Designing a nanobody against arsenate reductase

The target is a bacterial arsenate reductase, an enzyme that converts arsenate to arsenite. The site spans a helical face and neighboring loops, rich in arginine and lysine.

Target sequence: MPLTVTLYHNNRCSKSRAALSLLQVRGVKTKVVDYLHSPPSFDELQSIFEKLGAESPRVMMRVKDDLYCELGLDNPDLSNDDLLRAVAEHPKLLERPIVVSGDKAAIGRPLENIEALL

Starting nanobody: QVQLQESGGGLVQAGGSLRLSCAASGHISDFFEVGWFRQAPGKEREFVGAIFIKIDVASYADSVKDRFTISRDNAKNTVYLEMNNLKPEDTAVYYCAAEDENSDGDSDGEDAYYWGQGTQVTVSS

Numbering is sequential along each chain and follows no antibody scheme. All swaps are in the nanobody, and each trial is made from and compared with the parent, the best design so far. Every structure and outcome here comes from a model's prediction rather than an experiment.

Problem 1. In CDR1, E33 forms a salt bridge with target R17. In CDR3, G105 and G109 make backbone hydrogen bonds to target R109 and R12, respectively. What do E33->T, G105->A and G109->S do?

Solution. The variant matches the parent in silico and is set aside. T33 only grazes target S14, A105 grazes target R109, and S109 has no lasting contact. A new salt bridge from binder D106 to target R96 may offset the losses.

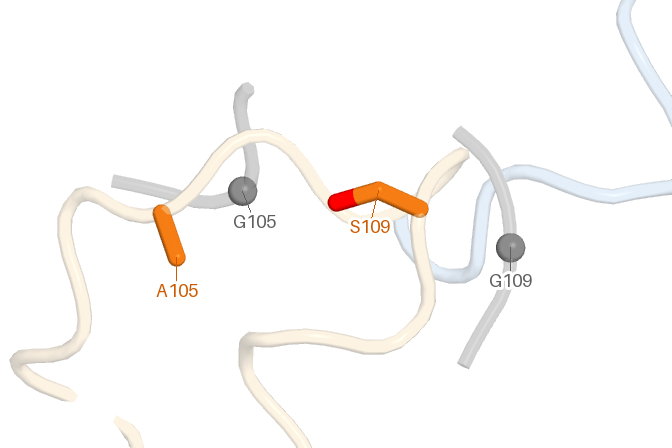
G105->A and G109->S, with the old binder overlaid on the new pose; close-ups show old side chains in gray, new ones in orange and any target residues in blue. Only one of the repeated predictions is pictured each time, with dashes for its possible hydrogen bonds; some don't hold up in repeat predictions, and the text doesn't count them.

Problem 2. In CDR3, D106 makes backbone hydrogen bonds to target R62 and R96 and a salt bridge with the former. G109 bonds to target R12, and Y113 to target R17. How do D106->G, G109->Y and Y113->S fare?

Solution. Computed performance is about level, so the parent stays. The pose shifts: G106 keeps the bond to target R96, Y109 rests against target R12, and S113 loses contact. The new packing may compensate for the lost polar contacts.

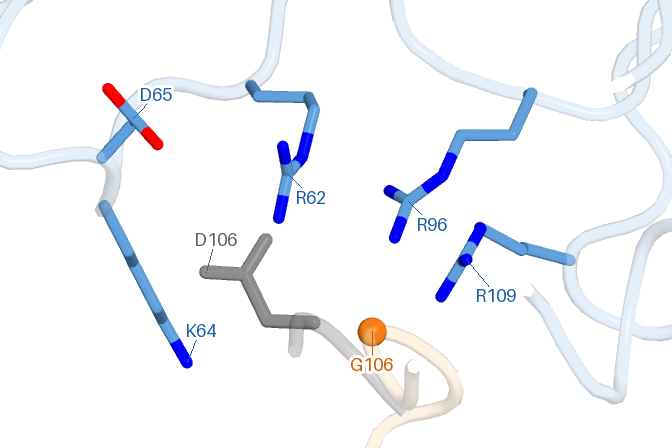
D106->G, with target R62, K64, D65, R96 and R109.

Problem 3. F32 in CDR1 lies against target S14, K15 and A18. E99 in CDR3 hydrogen-bonds to target S14 and pairs with the charge of target K15. What follows from F32->R and E99->P?

Solution. The pair underperforms in silico and is dropped. The binder can no longer be placed reliably. Arginine probably suits this basic patch poorly, and proline removes a complementary charge, but neither swap is tested alone.

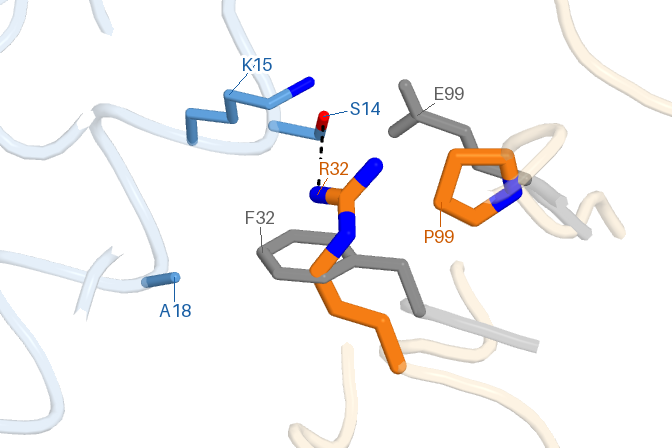
F32->R and E99->P, with target S14, K15 and A18.

Problem 4. G105 makes a backbone bond to target R109, while D106 engages target R62 and R96. What happens with the larger side chains of G105->N and D106->E?

Solution. Little changes in silico, and the parent remains. N105 skims target R109. E106 makes a backbone bond to target R62 and leans on target K64, but has no salt bridge and approaches the acidic target E95. Added packing and poorer charge pairing may cancel.

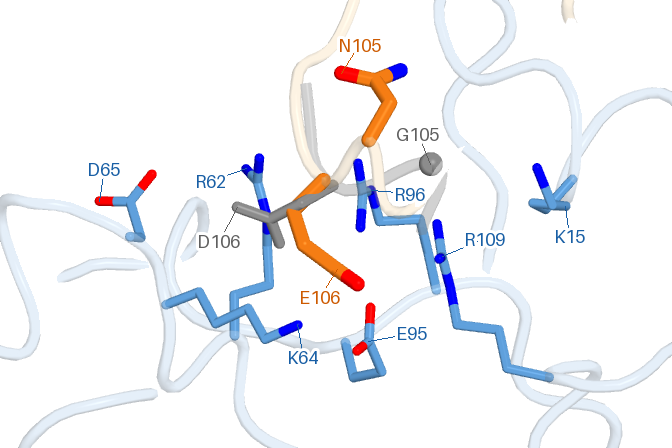
G105->N and D106->E, with target R62, K64, E95, R96 and R109.

Problem 5. F52 in CDR2 covers target R17, A18 and S21, and S107 in CDR3 just reaches target R62 and R96. How do F52->M and S107->Y compare?

Solution. This variant outperforms the parent in silico and replaces it. In a shifted pose, M52 contacts target A18, while Y107 both packs against and hydrogen-bonds to target R12. Binder D100 gains a backbone bond to target K15, I55 trades target L111 for S21, and D104 and G105 lose links to target K64 and R109. Tyrosine's ring and hydroxyl suit arginine, which may explain the gain, though either swap could be responsible.

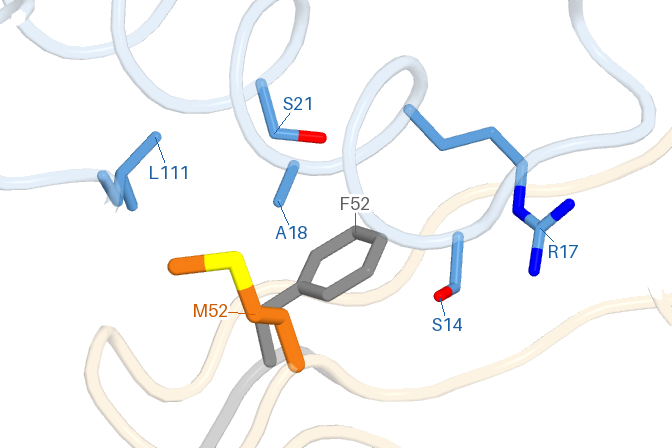
F52->M, with target R17, A18 and S21.

Problem 6. S59 in CDR2 now only brushes target R17 and S21, and G109 has no stable partner. What comes of S59->N and G109->Y?

Solution. In silico, the design underperforms, so neither swap is kept. N59 meets target L20 and hydrogen-bonds to target Q24, while Y109 bonds to target R62 and D65. Two close approaches between like charges also disappear. These apparently favorable changes do not explain the result.

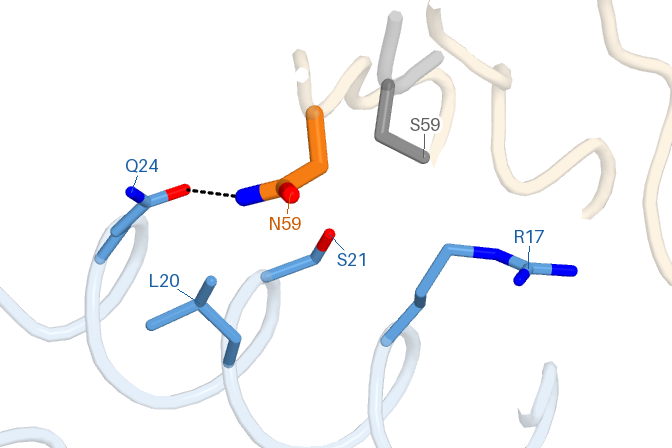
S59->N, with target R17, L20, S21 and Q24.

Problem 7. In CDR2, K54 forms a salt bridge with target E112, and I55 sits against target S21 and L22. What is the effect of K54->R and I55->L?

Solution. Together they outperform the parent in silico and are carried forward. R54 bridges to both target E112 and E115, while L55 retains isoleucine's partners. Arginine's broad charged group spanning two acids is a plausible reason, although leucine may also fit better.

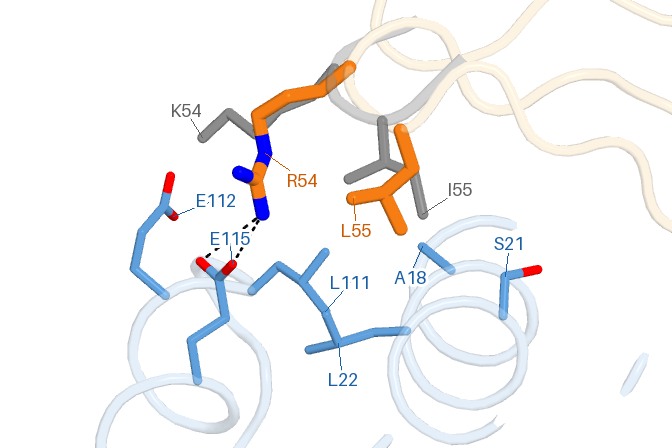
K54->R and I55->L, with target S21, L22, E112 and E115.

Problem 8. I53 in CDR2 makes no sustained contact, and S59 lightly touches target R17 and S21. Where do I53->W and S59->N leave the design?

Solution. It underperforms by a wide margin in silico and is discarded. W53 finds no partner, N59 only grazes target L20, S21 and Q24, and binder Y107 loses its hydrogen bond to target R12. The bulky tryptophan may distort CDR2.

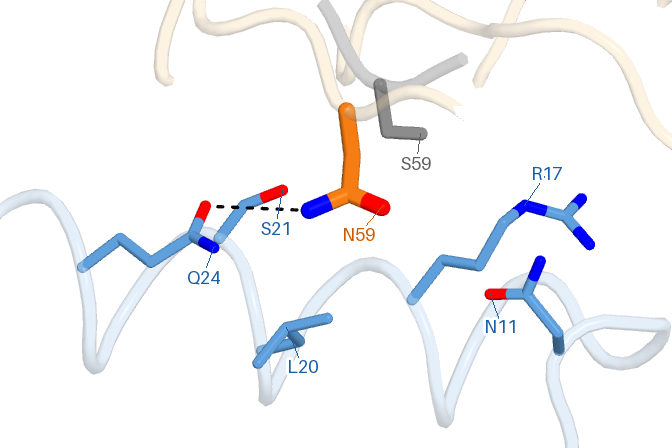
S59->N, with target N11, R17, L20, S21 and Q24.

Problem 9. In CDR3, D100 makes a backbone bond to target K15, while D111 has no regular partner. What results from D100->P and D111->Q?

Solution. The result is roughly a tie in silico, leaving the parent in place. Neither new residue holds a contact. The pose moves, and binder E101 loses its bond to target K15 but escapes the like charge of target E112. Binder D104 loses a salt bridge with target R62. Reduced repulsion may balance the lost bonds.

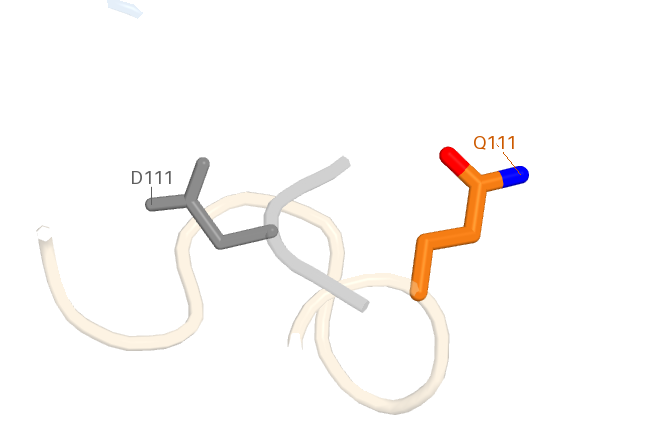
D111->Q, with the old binder overlaid on the new pose.

Problem 10. S59 lies just within reach of target R17 and S21, and Y113 hydrogen-bonds to that same arginine. How does the design respond to S59->R and Y113->W?

Solution. It underperforms severely in silico, and the parent stands. No dependable binding pose emerges. Placing arginine beside target R17 probably causes repulsion, and tryptophan lacks tyrosine's hydroxyl, so either swap may contribute.

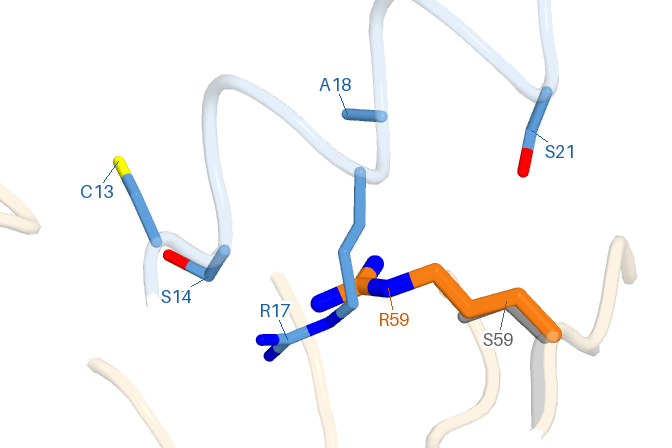
S59->R overlaid on the parent's pose, with target S14, R17, A18 and S21.

Problem 11. E33 contacts target S14 and forms a salt bridge with target R17. S59 brushes target R17 and S21, and D100 bonds to target K15. What do E33->D, S59->N and D100->P achieve together?

Solution. The combination outperforms in silico and becomes the parent. D33 keeps the salt bridge, N59 packs against target L20 and hydrogen-bonds to target S21 and Q24, and P100 has no steady partner. As the pose shifts, binder R45, F47 and A50 gain contacts with target R12, N11 and R17, respectively, while E101 and D104 lose the same contacts as in trial 9.

S59->N appeared in two underperforming variants and D100->P in a tie, so context seems to matter. Perhaps the shorter D33 draws the target helix closer and lets N59 settle against it.

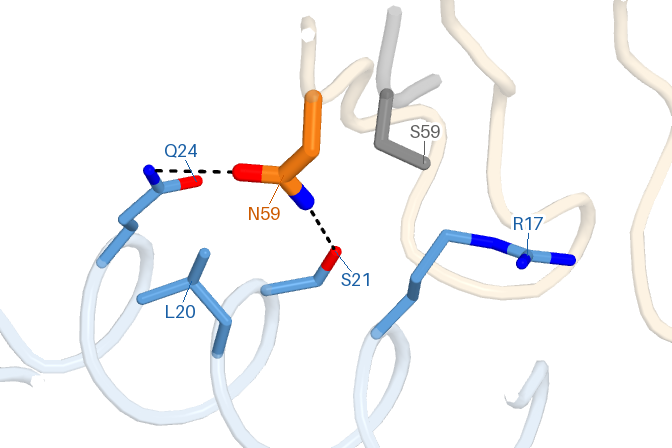
S59->N, with target R17, L20, S21 and Q24.

Problem 12. Neither I53 in CDR2 nor N102 in CDR3 touches the target consistently. What happens after I53->W and N102->D?

Solution. The variant greatly underperforms in silico and is rejected. Both positions still lack stable contacts, and binder D111 stops packing against target R12. This second large setback involving W53 hints at an effect on loop shape, though D102 may share the blame.

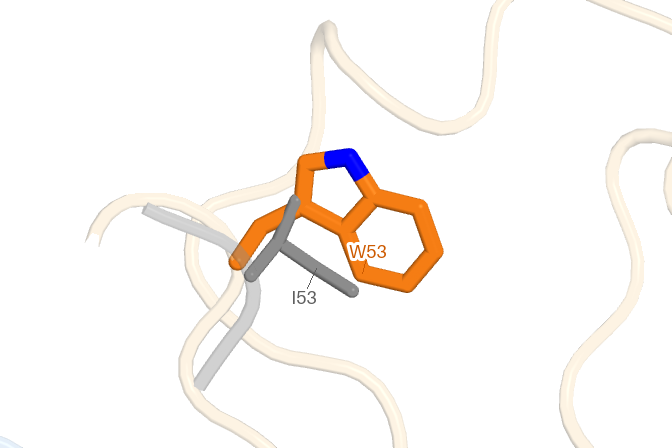
I53->W, with no target residue near enough to draw.

Problem 13. Like N102, A112 in CDR3 has no persistent contact. How do N102->D and A112->Y perform?

Solution. They underperform heavily in silico, so the parent is retained. D102 remains unengaged, and Y112 skims target S14. Binder G105 and D108 gain hydrogen bonds to target R109 and N10, but D111 again loses its packing against target R12. Another negative charge might rearrange this already acidic loop.

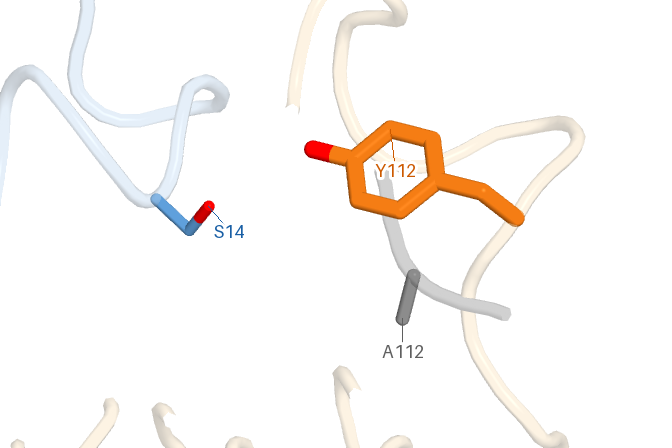
A112->Y and target S14, with the old binder overlaid on the new pose.

Problem 14. In the parent, D111 lies against target R12 and forms a salt bridge with it, while N102 and A112 lack partners. What about N102->D, D111->Q and A112->Y?

Solution. This set underperforms in silico and is not adopted. Y112 hydrogen-bonds to target R17, but D102 and Q111 hold no contact. Binder G105 gains a bond to target R109, and V57 leaves target V25. The lost salt bridge and packing probably outweigh the new bonds. D111->Q was tolerated in trial 9, perhaps because D111 then had no partner.

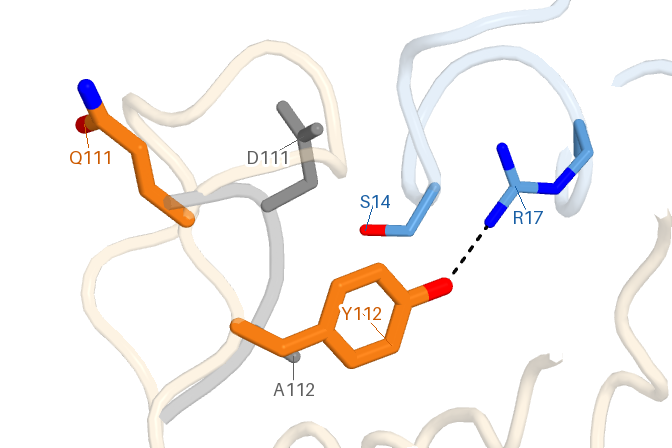
D111->Q and A112->Y with target S14 and R17, the old binder overlaid on the new pose.

Problem 15. E110 and A112 have no steady contacts and flank D111, which pairs with target R12. What do E110->Y, D111->Q and A112->Y bring?

Solution. In silico the variant underperforms sharply, and the parent is kept. Y110 packs against and hydrogen-bonds to target R12, Q111 and Y112 are unengaged, and binder Y107 gains a backbone bond to target R96. A neutral tyrosine may be a poor substitute for the charge pair.

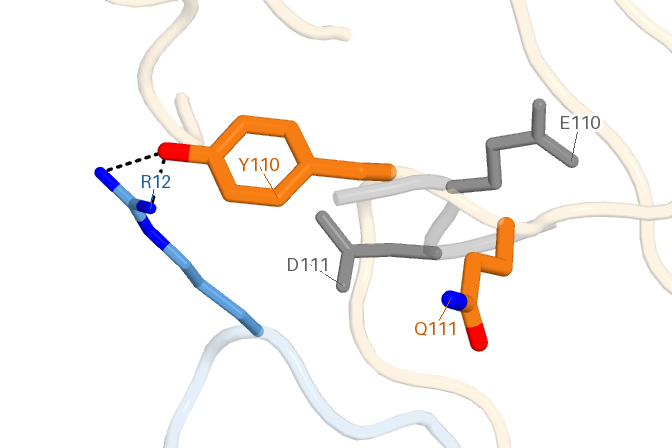
E110->Y and D111->Q with target R12, the old binder overlaid on the new pose.

The best design overall comes from trial 11 and carries E33->D, F52->M, K54->R, I55->L, S59->N, D100->P and S107->Y. It far outperforms the start in silico, with moderate confidence in its predicted interface.

Final sequence: QVQLQESGGGLVQAGGSLRLSCAASGHISDFFDVGWFRQAPGKEREFVGAIMIRLDVANYADSVKDRFTISRDNAKNTVYLEMNNLKPEDTAVYYCAAEPENSDGDYDGEDAYYWGQGTQVTVSS

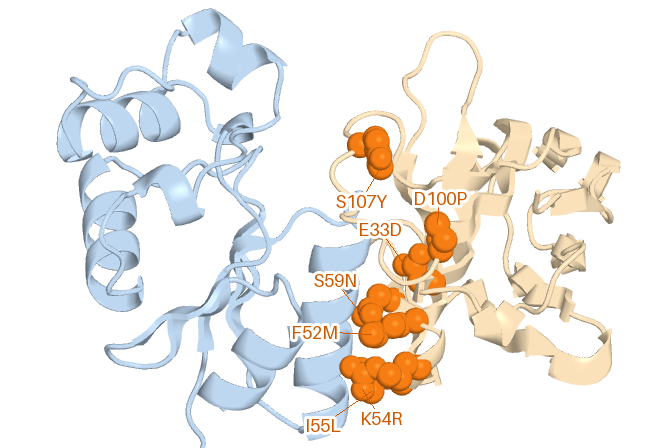
The final complex, with the target in pale blue, the binder in pale orange and side chains that differ from the start as orange spheres.

The predictions favor a binder that covers the target helix from S14 to V25 with hydrophobic side chains, here F32, F47, A50, M52, L55 and V57. They also favor acids facing arginines: D33 with target R17, D106 with target R62 and R96, and D111 with target R12, although the first two pairings could be traded away in the starting design. The amide of N59 suits target S21 and Q24, but features in an improvement only alongside D33 and P100. R54 and Y107 arrive with improvements, yet their contacts do not persist in the final model.

The predictions disfavor combinations that put arginine at binder position 32 or 59 near the target's positive charges, tryptophan at 53 or aspartate at 102, or that remove D111 once it is paired. Extra contacts alone do not ensure better predicted binding, and positions that do not touch the target may still matter.